The target was a TetR/AcrR family transcriptional regulator from Alphaproteobacteria: MTRKLAKSAISQKRVLDAAAKIFRDYGYAGTTMRTIADEANLKAGSIYYHYKSKDELISAVLDIGMHAVLDTVNSALAALPADADVRLRIETAIRAHLSAIIDIGDYTLATRRVIGQVPEAIRAQNMRLRDSYASLWQAILVDAQKRGEFRADANITLSRLFILGALNWTVEWFKPGGRTIDEVAHEFAAVVLDGLGKPDSAKPKAAPAKARATPRITV

The starting binder was a nanobody of 119 residues: QVQLQESGGGLVQSGGSLRLSCAASRNISSSYSFGWYRQAPGNQRELVASIFYMGVTFYVDSVKGRFTISRDIAENTVYLQMNSLNPEDTAVYYCKGFAIVDGIALLYWGKGTQVTVSS

The two are predicted to dock like this:
Amino acid sequence: MTRKLAKSAISQKRVLDAAAKIFRDYGYAGTTMRTIADEANLKAGSIYYHYKSKDELISAVLDIGMHAVLDTVNSALAALPADADVRLRIETAIRAHLSAIIDIGDYTLATRRVIGQVPEAIRAQNMRLRDSYASLWQAILVDAQKRGEFRADANITLSRLFILGALNWTVEWFKPGGRTIDEVAHEFAAVVLDGLGKPDSAKPKAAPAKARATPRITV
Amino acid sequence: QVQLQESGGGLVQSGGSLRLSCAASRNISSSYSFGWYRQAPGNQRELVASIFYMGVTFYVDSVKGRFTISRDIAENTVYLQMNSLNPEDTAVYYCKGFAIVDGIALLYWGKGTQVTVSS
Repeated sequence: MTRKLAKSAISQKRVLDAAAKIFRDYGYAGTTMRTIADEANLKAGSIYYHYKSKDELISAVLDIGMHAVLDTVNSALAALPADADVRLRIETAIRAHLSAIIDIGDYTLATRRVIGQVPEAIRAQNMRLRDSYASLWQAILVDAQKRGEFRADANITLSRLFILGALNWTVEWFKPGGRTIDEVAHEFAAVVLDGLGKPDSAKPKAAPAKARATPRITV
Repeated sequence: QVQLQESGGGLVQSGGSLRLSCAASRNISSSYSFGWYRQAPGNQRELVASIFYMGVTFYVDSVKGRFTISRDIAENTVYLQMNSLNPEDTAVYYCKGFAIVDGIALLYWGKGTQVTVSS
């Protein structure tokens, strides 16, 4: 029973992984079911068992890419202790997002390559799913503001767009062998929570003129 | 294979209510996200509502204020309460889950349940 289910799921995964790679490399117009079958080392009939058209297949690739990110972030947050503070929750969400888009890199890059090329119905469906994921981030940031971790006048919608834009762009510049995902996530969380400015520069009282040294940035 | 089973569809008059249920197999953890989708004849499946950890929800504009998604973690079941139904809500409703089974990440769909709203 389990081996039978795993065999079909393994075949479907091979098709999807091959499709992501081929769509990444050749775009929507340059991809055919045959090139995907060749990449998966499967007969074309095996692909048609799972997906009846290129459009059904690219829709599945886009959906898998988005759900992998959404579920990785959701699961990482759900695994935190109930008393996890806002800093830990935001850094966890950032790290999980970055890890997911890098781990499924072919799916992420395929999406970026093809999203402007696919039929409108497929694009619209992807956008609704992205809006759904945005609601998770909206809730995290609204909660952080309600707990006093952000300024009361901070624009949460704009902050969310800024954060997700920065996270999503990492697929374009992140390289193995340089900074780790953990290092990038830690720094991004610090920007979100602390900004780049020194918090003390705006409010110190009564300190002698030479009381404070400017910290050096370490990364 | 992970299985999702929808129930609760049927025929209802405009203005009426229905409650859909989606039961997931025991291989799906409480940390999974779930969604309800619908498909009218001739259209693609479209997202209707999602639920995430800590009860965070999303609704498409056409159902906001009328539909409520909820989750019973102990029963691994997701519900869609549909109030103030109108004929445009007529569709087959699908539950969608994301699961990792034996290290394989896949999307799973239920078989669907028909909702028909008469004028």

The site was almost entirely helical. The binder's CDR1 and CDR3 lay mainly along the target helix running through Asp63 to Ala78, and CDR2 bridged that helix and the one bearing Arg128 to Ala139. Residues are numbered sequentially along each chain, not by an antibody scheme. All structures and outcomes here were computed, and none was tested by experiment.

## Trial 1: position 56

The swap p.Val56Ser replaced a CDR2 valine that rested against the target's Ser135, Leu136 and Ala139. Predicted affinity was severely compromised. No reliable binding pose emerged, perhaps because small, polar serine could not cover this largely nonpolar patch.

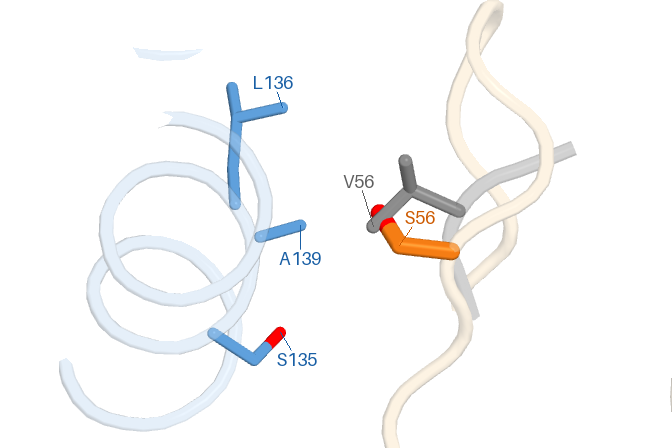
The p.Val56Ser swap near target Ser135, Leu136 and Ala139, with the old side chain gray, the new one orange and target residues blue. In every panel, a dashed line is a polar contact in that particular model; a bond that most other predictions lack is treated as absent in the text.

## Trial 2: position 53

Tyr53 of CDR2 hydrogen-bonded through its backbone to target Asn74 and lay against Leu77 and Ala78. The p.Tyr53Gln change sharply decreased the computed affinity. The variant could not be placed with confidence; a flexible amide was probably a poor partner for those two nonpolar side chains.

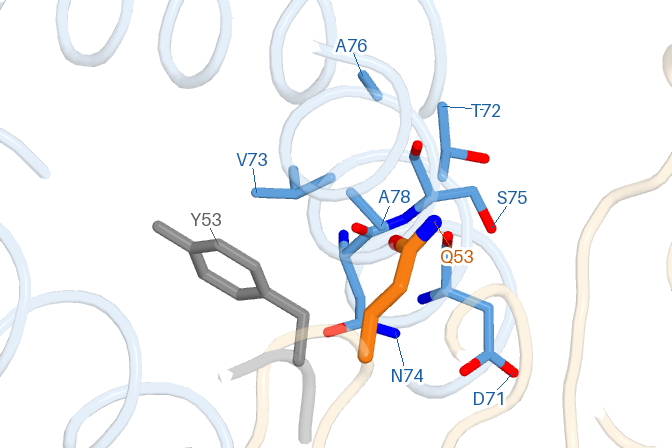
The p.Tyr53Gln variant laid onto the earlier pose, near target Asn74, Ser75 and Ala78.

## Trial 3: position 53

The swap p.Tyr53Ser removed the same ring from beside target Leu77 and Ala78. Its predicted effect was strongly unfavorable for binding, and the pose was again uncertain. Serine retained a hydroxyl, so the missing ingredient was more likely hydrocarbon surface.

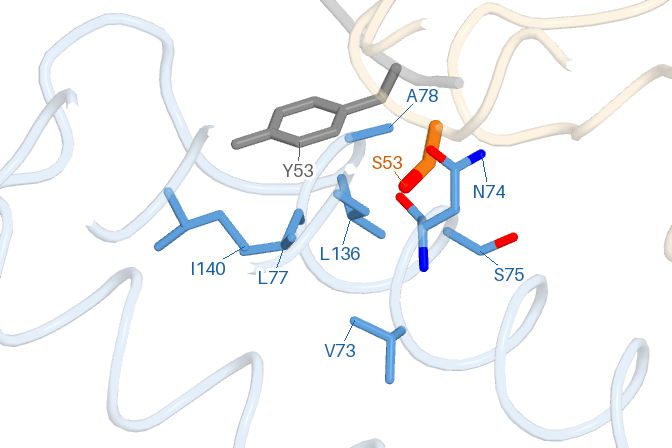
The p.Tyr53Ser variant laid onto the earlier pose, near target Asn74, Leu77 and Ala78.

## Trial 4: position 58

The binder's Phe58 lay across target Asp131 and Ser132, and p.Phe58Gly deleted its side chain. This was expected to impair binding greatly. No dependable pose was found. Even polar residues offer carbon surface to a ring, and glycine presumably left that surface bare while loosening the backbone.

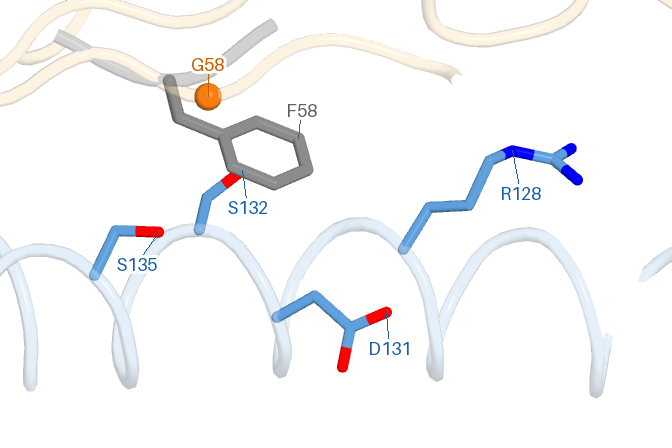
The p.Phe58Gly swap near target Arg128, Asp131, Ser132 and Ser135.

## Trial 5: positions 53 and 105

In p.Tyr53Val + p.Ala105Phe, one swap replaced the tyrosine beside target Asn74, Leu77 and Ala78, and the other a CDR3 alanine that only grazed target Ile64. The variant showed a predicted gain in affinity and became the working design.

Val53 kept the backbone hydrogen bond and nestled against all three of those residues. Phe105 reached the target's Ile64 and Ile104. Both offered nonpolar surface to nonpolar partners, but since they arrived together, neither could be credited alone.

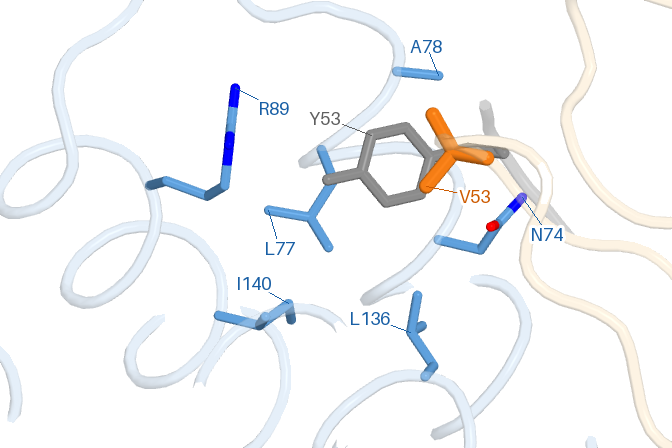
The p.Tyr53Val swap near target Asn74, Leu77 and Ala78.

## Trial 6: position 32

Tyr32 of CDR1 made a backbone hydrogen bond to target Asn74. Bearing p.Tyr32Arg, the binder was predicted to bind more strongly, and the swap joined the working design. Arg32 merely brushed Asn74, so the contacts did not explain the gain, although a positive charge may have suited a helix carrying the target's Asp71.

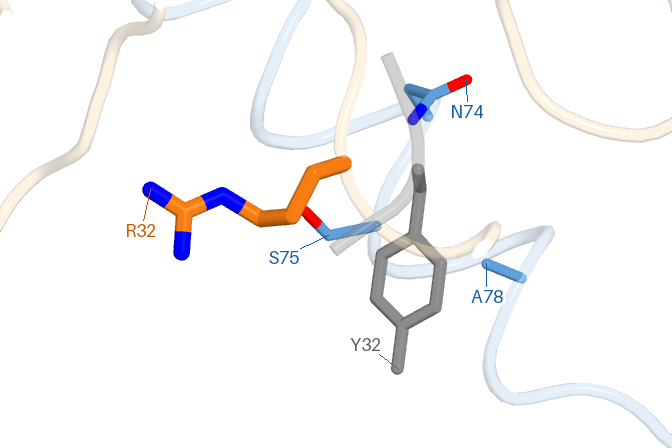
The p.Tyr32Arg swap near target Asn74, Ser75 and Ala78.

## Trial 7: position 56

The swap p.Val56Tyr put an aromatic ring where valine met target Ser135, Leu136 and Ala139. Modelled affinity was badly compromised, and valine stayed.

Tyr56 still touched Leu136 and Ala139, but other binder residues shifted. Ser31 lost its backbone hydrogen bond to target Asn74, Val53 left Leu77, and Met54 exchanged Arg89 for Leu77. The ring was probably too bulky for a place where serine had been too small or too polar.

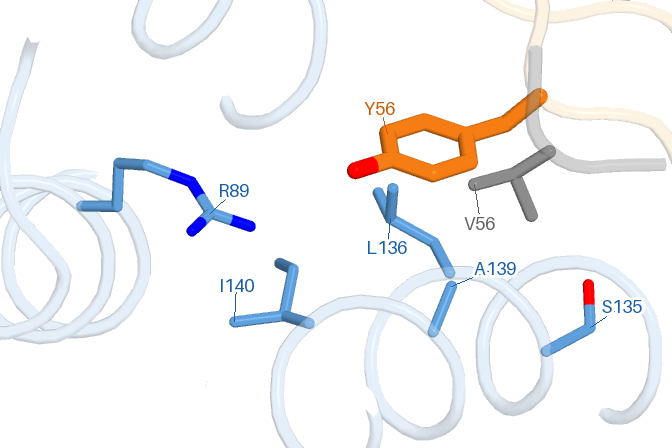
The p.Val56Tyr swap near target Arg89, Ser135, Leu136 and Ala139.

## Trial 8: position 58

In the working design, Phe58 covered target Asp131, Ser132 and Ser135. The p.Phe58Leu change greatly decreased the predicted affinity and left the pose unresolved. Leucine is also hydrophobic, which suggested that the breadth and flatness of the ring mattered.

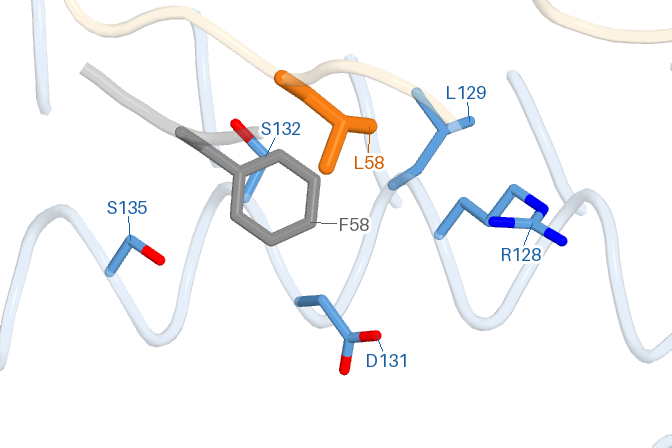
The p.Phe58Leu swap near target Asp131, Ser132 and Ser135.

## Trial 9: position 33

The swap p.Ser33Asn enlarged a CDR1 serine that was by then only in marginal contact with target Leu70, Asp71 and Asn74. The computed effect on binding was roughly neutral, and serine was retained. Asn33 settled against Leu70, and the binder's Arg32 gained a backbone hydrogen bond to Asn74. The cost of placing an amide against leucine may have offset these additions.

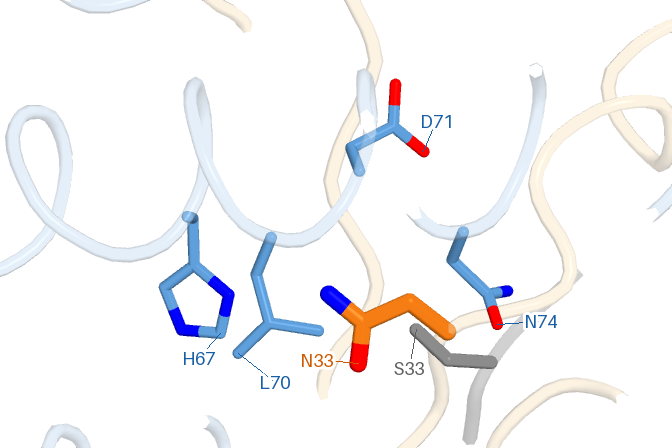
The p.Ser33Asn swap near target His67, Leu70, Asp71 and Asn74.

## Trial 10: position 58

With p.Phe58Pro, the aromatic ring over target Asp131, Ser132 and Ser135 gave way to a small aliphatic one. Binding was expected to be heavily impaired, and no credible pose remained. Like glycine and leucine, proline lacked a broad flat face, and it may also have distorted the strand.

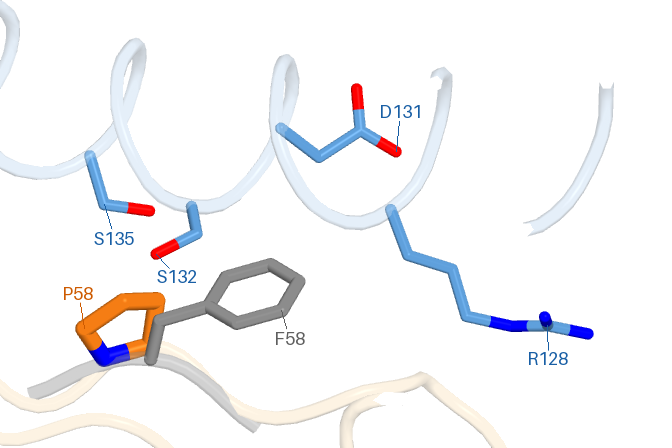
The p.Phe58Pro variant laid onto the earlier pose, near target Asp131, Ser132 and Ser135.

## Trial 11: position 52

Phe52 of CDR2 spanned two target helices, touching Leu70 on one and Ser132 on the other. Variant p.Phe52Pro showed a large predicted loss in affinity. Its position on the target was uncertain. Either the missing ring or proline's constraint on the backbone could have been responsible.

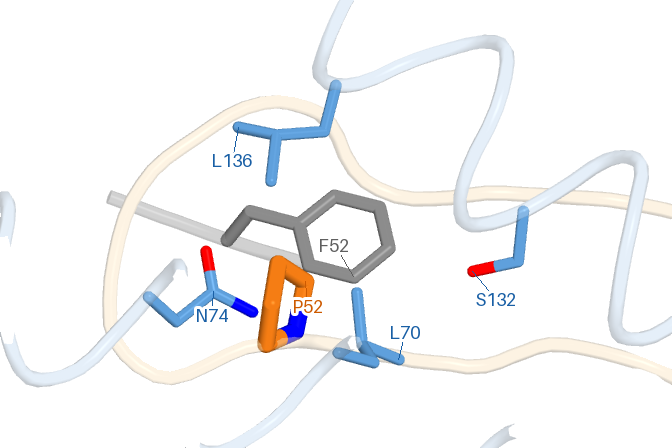
The p.Phe52Pro swap near target Leu70, Asn74, Ser132 and Leu136.

## Trial 12: position 53

Val53 sat against target Asn74, Leu77 and Ala78, with a backbone hydrogen bond to Asn74. Bearing p.Val53Ser, the binder was predicted to bind far less strongly, so valine was kept.

Ser53 hydrogen-bonded to the backbone of Asn74 but gave up the nonpolar contacts. Elsewhere in the binder, Ser31 lost its bond to Asn74, while Arg32 came against target Asp71. As in the earlier polar swaps here, hydrogen-bonding ability apparently could not replace cover for Leu77 and Ala78.

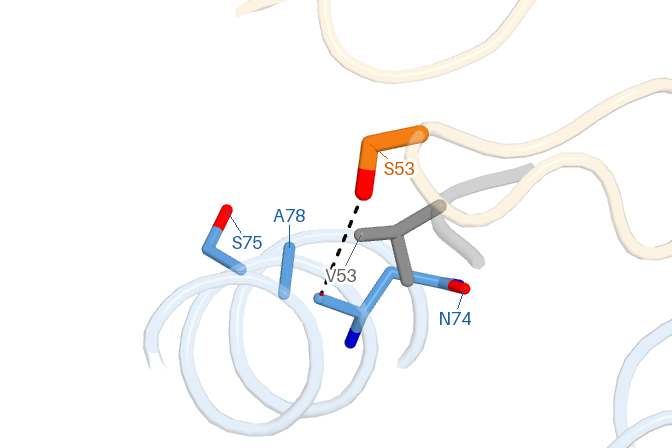
The p.Val53Ser swap, with the old binder laid onto the new pose, near target Asn74, Ser75 and Ala78.

## Trial 13: position 54

The swap p.Met54Phe replaced a CDR2 methionine that leaned on target Arg89. Predicted affinity improved, and the variant became the working design. Phe54 kept Arg89 and added Leu77. A rigid ring probably served both, since it can lie along an arginine while shielding a leucine from water.

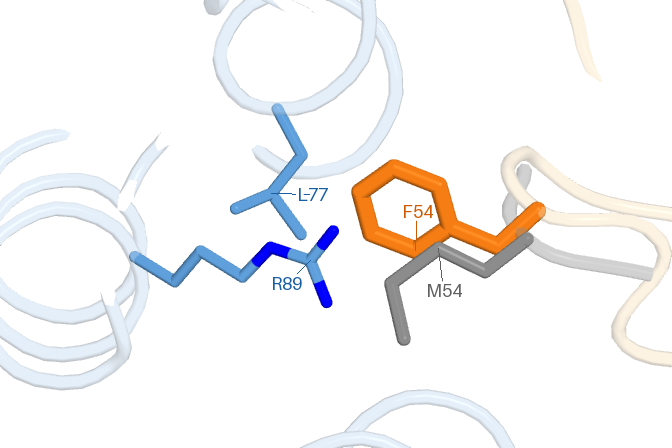
The p.Met54Phe swap near target Leu77 and Arg89.

## Trial 14: position 33

Ser33 now made only glancing contact with target Leu70 and Asn74. The p.Ser33Leu change increased the computed affinity and was carried forward.

Leu33 fitted against the target's His67 and Leu70. The binder's Arg32 gained a hydrogen bond to target Ser75, with which Ser31 lost contact. Since the similarly sized asparagine had made little difference, nonpolar character seemed to count as well as reach.

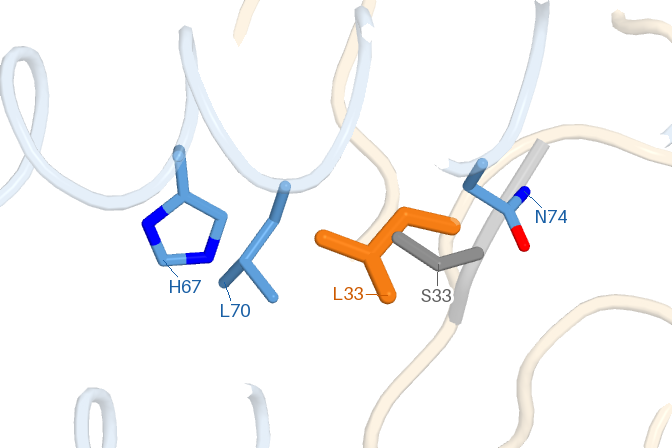
The p.Ser33Leu swap near target His67, Leu70 and Asn74.

## Trial 15: position 104

The binder's Ile104, in CDR3, touched target Ala9, Ile10 and Lys13. The predicted effect of p.Ile104Tyr was about neutral for binding, and isoleucine stayed. Tyr104 kept Ile10 and Lys13 but not Ala9, suggesting that this edge of the site accepted a larger side chain without rewarding it.

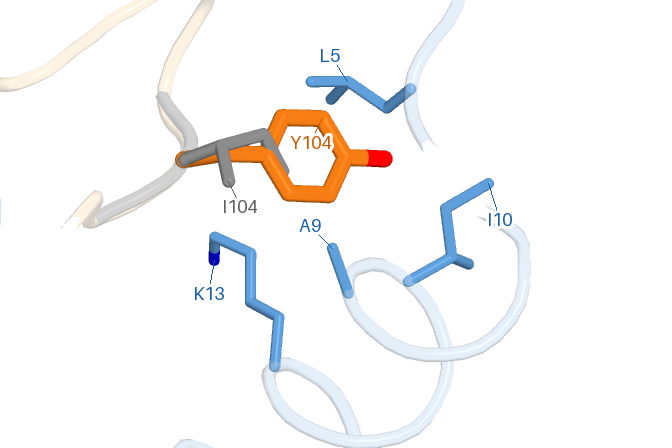
The p.Ile104Tyr swap near target Leu5, Ala9, Ile10 and Lys13.

## The final design

The best design was that of trial 14, carrying p.Tyr32Arg + p.Ser33Leu + p.Tyr53Val + p.Met54Phe + p.Ala105Phe: QVQLQESGGGLVQSGGSLRLSCAASRNISSSRLFGWYRQAPGNQRELVASIFVFGVTFYVDSVKGRFTISRDIAENTVYLQMNSLNPEDTAVYYCKGFAIVDGIFLLYWGKGTQVTVSS

It was predicted to bind far better than the starting nanobody, with a confidently modelled interface.

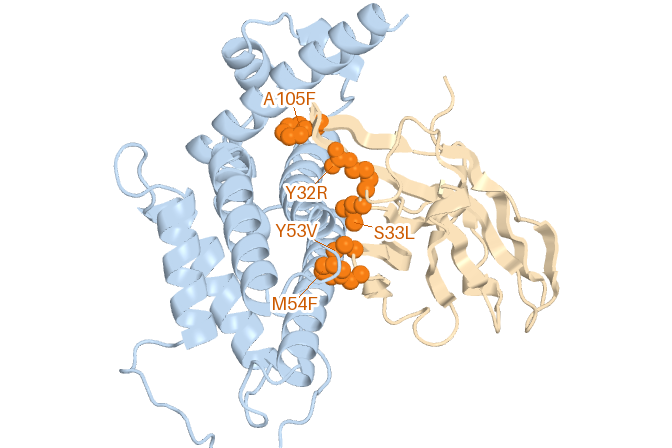
The final complex, with the target pale blue, the binder pale orange and the side chains that differ from the start as orange spheres.

## What the target asked of a binder

The predictions favored a close-fitting, nonpolar CDR2. Position 53 called for hydrophobic cover of target Leu77 and Ala78, position 54 for a ring between Leu77 and Arg89, and position 56 for a compact side chain against Leu136 and Ala139. Phenylalanine was preferred at 58, over target Asp131, Ser132 and Ser135, and at 52, though only proline was tried there.

In CDR1, the predictions favored leucine at 33, against target His67 and Leu70, and arginine at 32, which in the final model formed a salt bridge with Asp71. In CDR3, binder Phe105 met the target's Lys13, Ile64, Ile104 and Tyr107, although its own contribution was never isolated, and binder position 104 accepted isoleucine or tyrosine. The binder's Lys96, paired with target Asp63, and Phe98, against His67, Ala68 and Asp71, were never varied.

The predictions argued against serine or glutamine at 53, serine or a bulky tyrosine at 56, and loss of the aromatic ring at 58 or its replacement by proline at 52.